# Designing an antibody Fv against an acyl carrier protein

The target is an acyl carrier protein from an unclassified member of the Acidobacteriota.

Target sequence: MSLEEKVIEAVAKVAKRKTGEVRLESSFDDLGMDSLDRVCLLFELEQAFDISIPETEAQGIQTVQDIITRLGPHLAPQGGAGRSS

Starting design, VH and VL: VH: DVQLQESGPSLVKPSQTLSLTCSVTGDSITSDLWSWIRKFPGNRLEYMGYVLSSDSTDYNPSLKSRISITRDTSKNQYYLDLNSVTTEDTATYYCANLIEDYWGQGTLVTVSA VL: DIVLTQSPATLSVTPGNSVSLSCRASQSVSYLLHWYQQKSHESPRLLIKAASERLSGIPSRFSGSGSGTDFTLSINSVETEDFGMYFCQQSYQLPLTFGGGTKLEIK

The predicted pose of the binder on its target:
Amino acid sequence: MSLEEKVIEAVAKVAKRKTGEVRLESSFDDLGMDSLDRVCLLFELEQAFDISIPETEAQGIQTVQDIITRLGPHLAPQGGAGRSS
Amino acid sequence: DVQLQESGPSLVKPSQTLSLTCSVTGDSITSDLWSWIRKFPGNRLEYMGYVLSSDSTDYNPSLKSRISITRDTSKNQYYLDLNSVTTEDTATYYCANLIEDYWGQGTLVTVSA
Amino acid sequence: DIVLTQSPATLSVTPGNSVSLSCRASQSVSYLLHWYQQKSHESPRLLIKAASERLSGIPSRFSGSGSGTDFTLSINSVETEDFGMYFCQQSYQLPLTFGGGTKLEIK
Repeated sequence: MSLEEKVIEAVAKVAKRKTGEVRLESSFDDLGMDSLDRVCLLFELEQAFDISIPETEAQGIQTVQDIITRLGPHLAPQGGAGRSS
Repeated sequence: DVQLQESGPSLVKPSQTLSLTCSVTGDSITSDLWSWIRKFPGNRLEYMGYVLSSDSTDYNPSLKSRISITRDTSKNQYYLDLNSVTTEDTATYYCANLIEDYWGQGTLVTVSA
Repeated sequence: DIVLTQSPATLSVTPGNSVSLSCRASQSVSYLLHWYQQKSHESPRLLIKAASERLSGIPSRFSGSGSGTDFTLSINSVETEDFGMYFCQQSYQLPLTFGGGTKLEIK
């Protein structure tokens, strides 16, 4: 499962939406996610990727694409091809 | 059936620490976010804070220097400690899961000399 | 902190009549404004979430509307079981905040 697919699944789970309703451009406001849902999303991502994400890195994230852009370096596997982006 | 039950003293003296327990049955506190809310005389509600299953917390800034929320997953309980109480901390205290809308029955704590 | 101001503080109504309760936020909370009912000797109960989404099991006489800073809870044909306190609550940002409440009482 790709990084993007894993992130979309986590967002859909927390927002209580079908995965098909979640796009990279979806905003958390449009998905009906409040401040508590965003806290739960961060925790869900940490569990899904077996990592710890500093709260400062999570600030300002408003869309699914923002997760990929801001948190992608923390979420991507460290080995293998080694390419970023 | 998810049930939350507050327990602890009903009377605390000024300057002491108010300590309450929330016992949860029918769901595990290893998931979700678990909160404390209080209602003052005169019906004002105040969010106090939460603890996550990762032990990460958030506290209302009005209480941040005095409050601690912790959990014990082996007992399926989470806790409130409020230090240095005054008579202004007299309130009914609720434990709650605000995501699922689960609430305890509430426990009145009076702070009085 | 986002301040929620509820009006009126007390609303006296004869059963069968309809009422509207107001909640005004000090800044936009989008539609992330929720309504709770609390009857005497009970815990709060969520009625309406996200301004207008009535929860399962909540009578259809309850409805919510509004967005941004101005929100309304409407109760059509108030019944005797509806008397009690009503609170709005925003979850747009931490800390979560509640309105001061409206007491709905029998006229």

Every structure and every binding outcome below is a computer prediction; nothing here has been measured at the bench.

## Round 1: VL Y92A

Residues are numbered sequentially along each chain. The template, meaning the best design so far, is the starting design. The replacement is at Tyr92 in CDR-L3 of VL, where the ring makes only slight contact with the target's Ser35. Alanine removes nearly all of that side chain.

The variant scores level with the template, which stays in place. Ala92 keeps the same faint contact with Ser35, while the neighboring VL Tyr31 loses its hydrogen bond to the backbone of the target's Asp29. The large ring was probably doing little at this position, so little is missed.

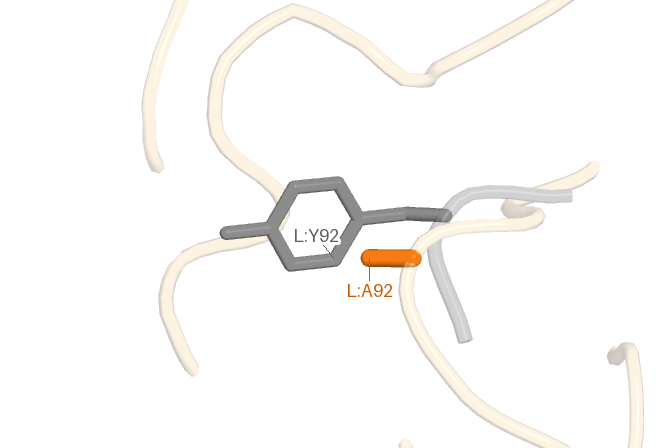
Close-up of VL Y92A, with the old side chain in gray and the new one in orange; no target residue is close enough to be drawn in blue. Dashes in these pictures mark polar contacts in a single prediction; the discussion ignores those that don't recur across predictions.

## Round 2: VL Y31L

Tyr31 sits in CDR-L1 of VL, and its side chain hydrogen-bonds to the backbone of the target's Asp29. Leucine is greasy and cannot make that bond.

No real difference is predicted, and the template is unchanged. Leu31 finds no lasting contact of its own. The lost hydrogen bond was presumably worth little to the predicted binding.

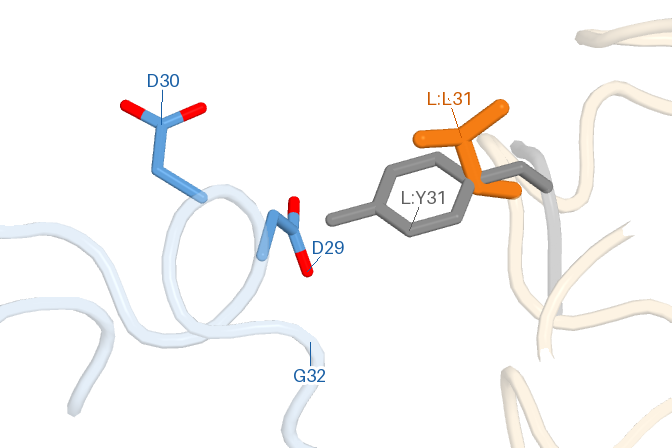
Close-up of VL Y31L, with target residues Asp29, Asp30 and Gly32.

## Round 3: VH S53K

Ser53 lies in CDR-H2 of VH and only grazes the target's Phe43. Lysine puts a long, positively charged chain in its place.

This variant is predicted to bind better, and it becomes the template. Lys53 now lies against Phe43. Nearby, VH Asp32 also comes to rest on Phe43, and VL Tyr31 hydrogen-bonds to the backbone of the target's Gly32. A likely reason is reach: lysine's long carbon chain can cover an aromatic ring that serine is too short to cover.

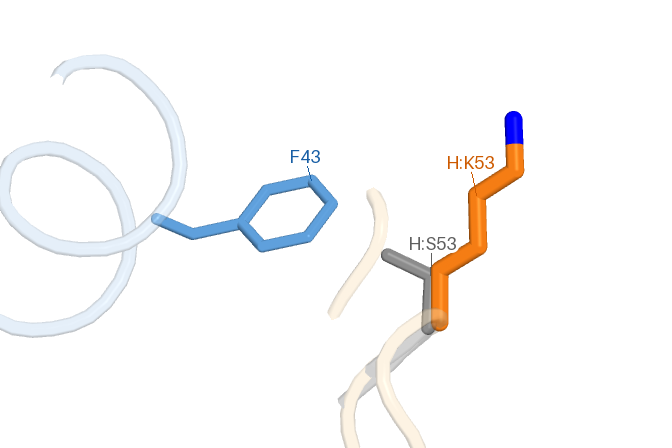
Close-up of VH S53K, with target residue Phe43.

## Round 4: VH S31G

Ser31, in CDR-H1 of VH, has a light contact with the target's Cys40. Glycine strips away the side chain altogether.

The variant scores below the template, which is kept. The model does not settle on a trustworthy placement for it, so there are no new contacts to read. Glycine makes a loop more flexible, which may contribute, but the light contact that was lost does not explain the result by itself.

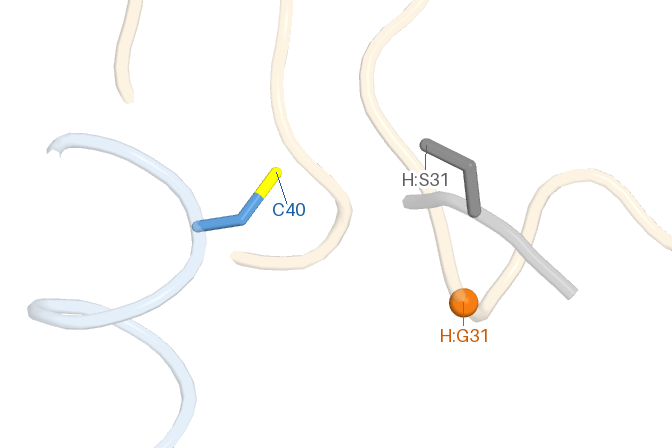
Close-up of VH S31G, laid onto the earlier design's pose, with target residue Cys40.

## Round 5: VH L52R

Leu52 in CDR-H2 of VH rests against the target's Val39, one greasy side chain on another. Arginine is longer and carries a positive charge.

Predicted binding gets worse, so the template stands. Here too the model offers no reliable pose, and the fate of the contact is unknown. The plainest inference is that a charged group is a poor partner for Val39.

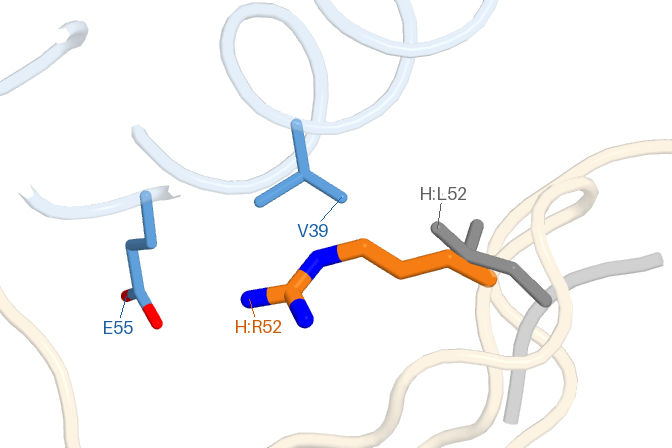
Close-up of VH L52R, laid onto the earlier design's pose, with target residues Val39 and Glu55.

## Round 6: VL L32Y

Leu32, in CDR-L1 of VL, leans on the target's Asp34, a greasy side chain beside an acidic one. Tyrosine is larger and aromatic, and it carries a hydroxyl group.

The replacement scores above the template and is carried forward. Tyr32 hydrogen-bonds with the target's Asp29 and Arg38 and with the backbone of Met33, and it packs against Asp29, Met33 and Asp34. VL Tyr31 gives up its bond to the backbone of Gly32. Tyrosine probably suits this mixed surface because it offers both a broad ring and a polar group.

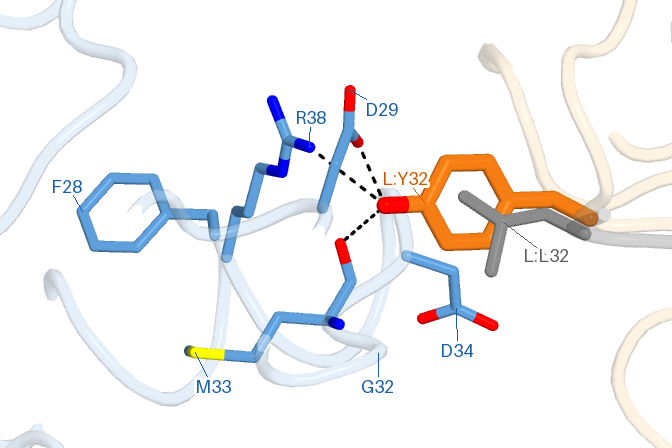
Close-up of VL L32Y, with target residues Phe28, Asp29, Gly32, Met33, Asp34 and Arg38.

## Round 7: VL L94N

Leu94 is in CDR-L3 of VL, in loose contact with the target's Ser35, Leu36 and Val39. Asparagine is smaller and polar.

The design is predicted to bind worse, and the template does not change. Asn94 does gain a hydrogen bond with Ser35. That bond apparently fails to repay the loss of a greasy side chain near Leu36 and Val39.

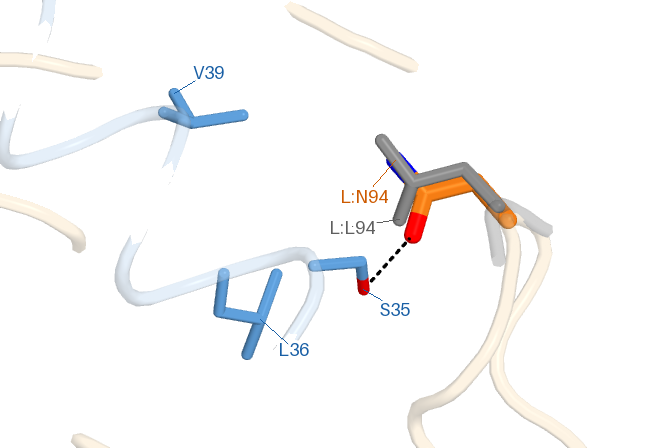
Close-up of VL L94N, with target residues Ser35, Leu36 and Val39.

## Round 8: VH S31H

This round returns to Ser31 of VH, still in light contact with the target's Cys40. Histidine is much bulkier than serine.

It scores below the template, which remains as it was. His31 settles on no steady partner, and across the interface VL Tyr32 loses its packing on Asp29 and its hydrogen bond with Arg38. With glycine also predicted to be worse, a small side chain that is more than a bare hydrogen may be what fits here.

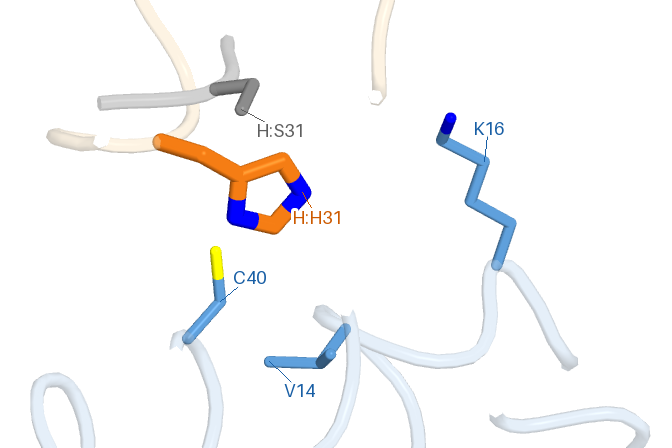
Close-up of VH S31H, with target residues Val14, Lys16 and Cys40.

## Round 9: VL Y32N

The replacement falls on Tyr32 of VL, which touches the target's Asp29, Met33, Asp34 and Arg38 through packing and hydrogen bonds. Asparagine keeps a polar end but is smaller and has no ring.

Predicted binding drops, and Tyr32 stays in the template. Of all those contacts, Asn32 retains only packing against Asp34. Polarity alone seems insufficient; the size of the aromatic side chain probably matters too.

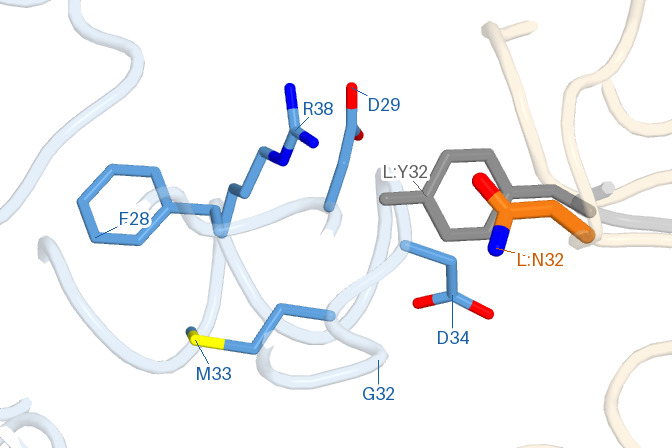
Close-up of VL Y32N, with target residues Phe28, Asp29, Gly32, Met33, Asp34 and Arg38.

## Round 10: VL S91P

Ser91 in CDR-L3 of VL is closely engaged. It hydrogen-bonds with the target's Asp34 and packs against it, and its backbone hydrogen-bonds to Ser35, including a backbone-to-backbone bond. Proline has no hydroxyl and a more rigid backbone.

The variant scores far below the template, which is retained. No dependable pose emerges, so the new contacts cannot be listed. Proline is likely a poor match for a position that relies on hydrogen bonds from both its side chain and its backbone.

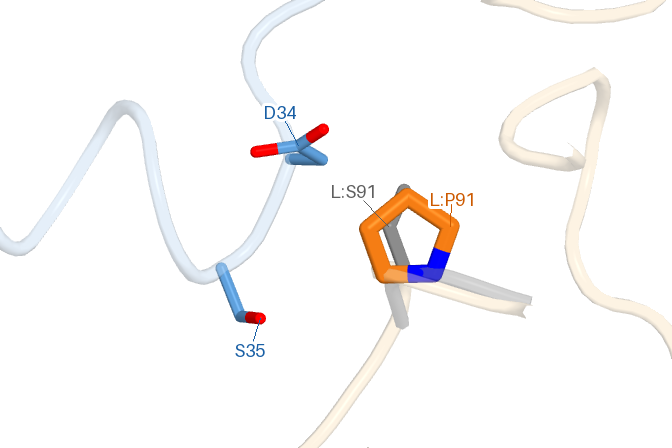
Close-up of VL S91P, with target residues Asp34 and Ser35.

## Round 11: VL Q93E

Gln93, also in CDR-L3 of VL, has just a faint contact with the target's Ser35. Glutamate is nearly the same size but negatively charged.

The two designs come out even, and the template keeps its glutamine. Glu93 has the same faint contact with Ser35. A side chain so little involved can probably change its charge without much consequence.

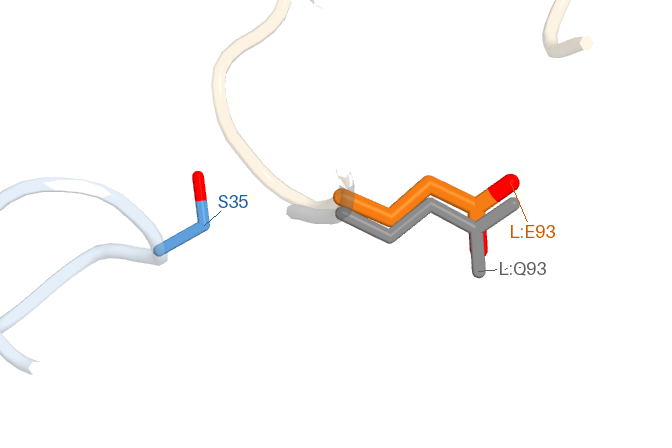
Close-up of VL Q93E, with target residue Ser35.

## Round 12: VL L96V

Leu96 in CDR-L3 of VL packs against the target's Leu36. Valine is also greasy, but slightly shorter.

There is no meaningful change in the prediction, and the template carries on unaltered. Val96 still covers Leu36, though VL Tyr32 loses its hydrogen bond with Arg38. What Leu36 asks for at this position is probably greasy character, which both residues supply.

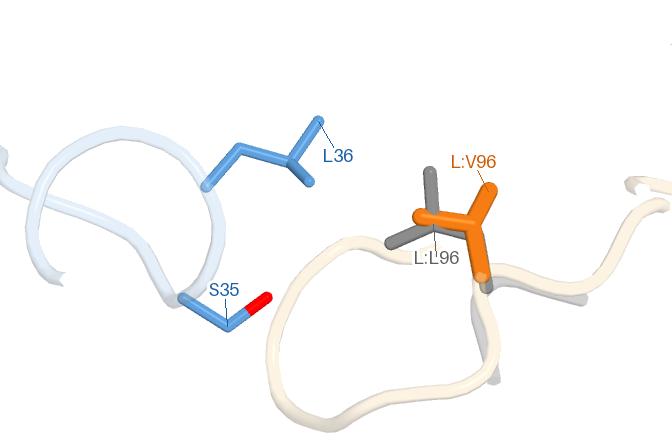
Close-up of VL L96V, with target residues Ser35 and Leu36.

## Round 13: VH I99Q

Ile99 in CDR-H3 of VH lies against the target's Leu36. Glutamine is of similar size but ends in a polar amide.

The variant is predicted to bind better and becomes the new template. Gln99 still packs on Leu36 and adds a hydrogen bond with the target's Asp37. Not every change is favorable: VH Asp32 now sits near Glu44, two negative charges close together, and VL Tyr32 loses its bond with Arg38. The gain plausibly comes from a side chain long enough to cover Leu36 and polar enough to pair with Asp37.

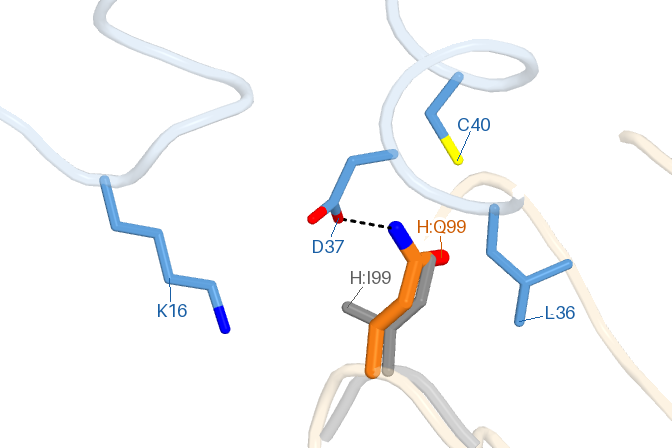
Close-up of VH I99Q, with target residues Lys16, Leu36, Asp37 and Cys40.

## Round 14: VH D55R

Asp55 in CDR-H2 of VH has no lasting contact with the target. Arginine reverses its charge and adds length.

The outcome is a tie, and the template holds. Arg55 finds no steady partner either. Around it, VH Leu52 gains packing on Phe43, while VH Asp32 leaves both Phe43 and Glu44, VH Tyr50 loses Leu36, and VH Asp58 comes near the target's Glu55, another pair of like charges. These shifts may simply offset one another.

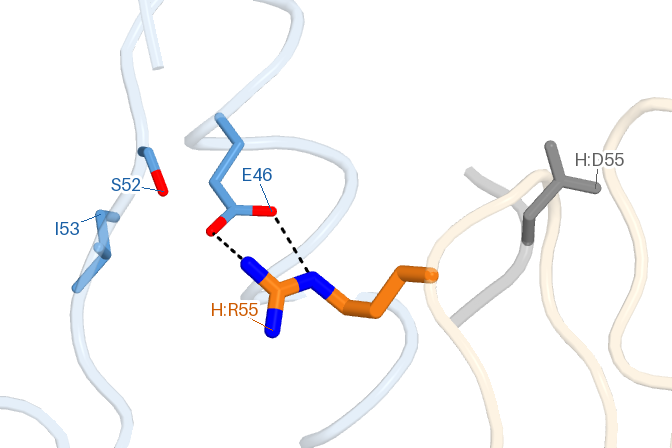
Close-up of VH D55R, with target residues Glu46, Ser52 and Ile53.

## Round 15: VH L98I

Leu98 in CDR-H3 of VH packs against the target's Leu36. Isoleucine has the same atoms in a different branching pattern.

Neither version is predicted to have an edge, so Leu98 stays. Ile98 rests on Leu36 just as leucine did, which is reasonable for two greasy side chains of equal size.

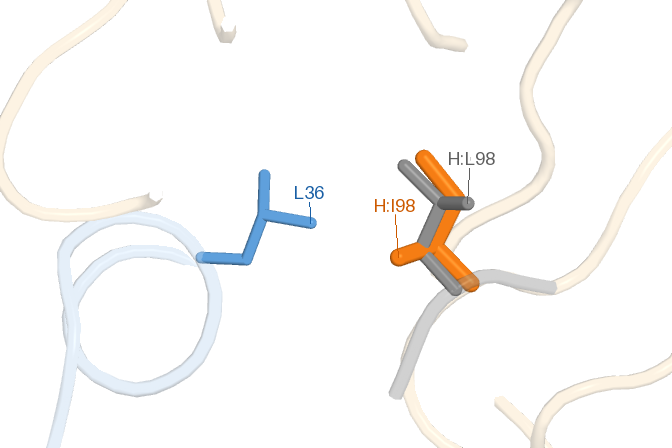
Close-up of VH L98I, with target residue Leu36.

## The best design

The best design overall is the template from round 13, which carries VH S53K, VL L32Y and VH I99Q. It is predicted to bind far better than the starting design, though the model is only moderately confident in its interface.

Final design, VH and VL: VH: DVQLQESGPSLVKPSQTLSLTCSVTGDSITSDLWSWIRKFPGNRLEYMGYVLKSDSTDYNPSLKSRISITRDTSKNQYYLDLNSVTTEDTATYYCANLQEDYWGQGTLVTVSA VL: DIVLTQSPATLSVTPGNSVSLSCRASQSVSYYLHWYQQKSHESPRLLIKAASERLSGIPSRFSGSGSGTDFTLSINSVETEDFGMYFCQQSYQLPLTFGGGTKLEIK

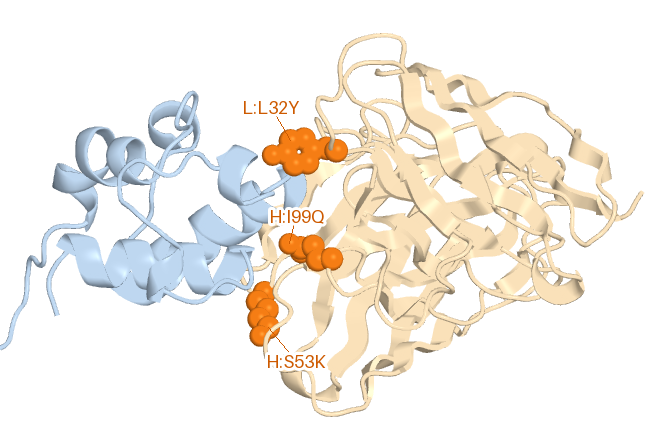
The whole final complex, with the target in pale blue, the binder in pale orange and the side chains that differ from the start shown as orange spheres.

## What this target wants from a binder

The predictions favor a greasy center with polar contacts around it. At the center is the target's Leu36, covered by VH Leu33, Tyr50, Leu98 and Gln99 and by VL Leu96. Positions VH 98 and VL 96 accept another greasy residue of similar size. VH 52 faces Val39 and should stay greasy rather than charged, and VL 94 is better greasy than as asparagine.

Around that center, longer or more versatile side chains are favored. Lysine at VH 53 covers Phe43, glutamine at VH 99 serves both Leu36 and Asp37, and tyrosine at VL 32 meets the stretch from Asp29 to Asp34 better than leucine or asparagine. VL Ser91 should be left alone, and proline above all avoided there. VH Ser31 is also best kept, although its contacts do not show why. VH Glu100 forms a salt bridge with the target's Lys16 that no round tested; keeping it is a sensible default.

VL 92, VL 93 and VH 55 tolerated the replacements tried, as did VL 31 in the starting design, so they offer freedom more than gain. VH Asp32, close to Glu44, is an untested spot where like charges might be relieved.

Finally, a single contact is weak evidence. The bond between VL Tyr32 and Arg38 disappeared in rounds that came out worse, level and better, and a new hydrogen bond at VL 94 did not rescue that variant. It is wiser to ask whether a side chain suits its whole surroundings than to count its bonds.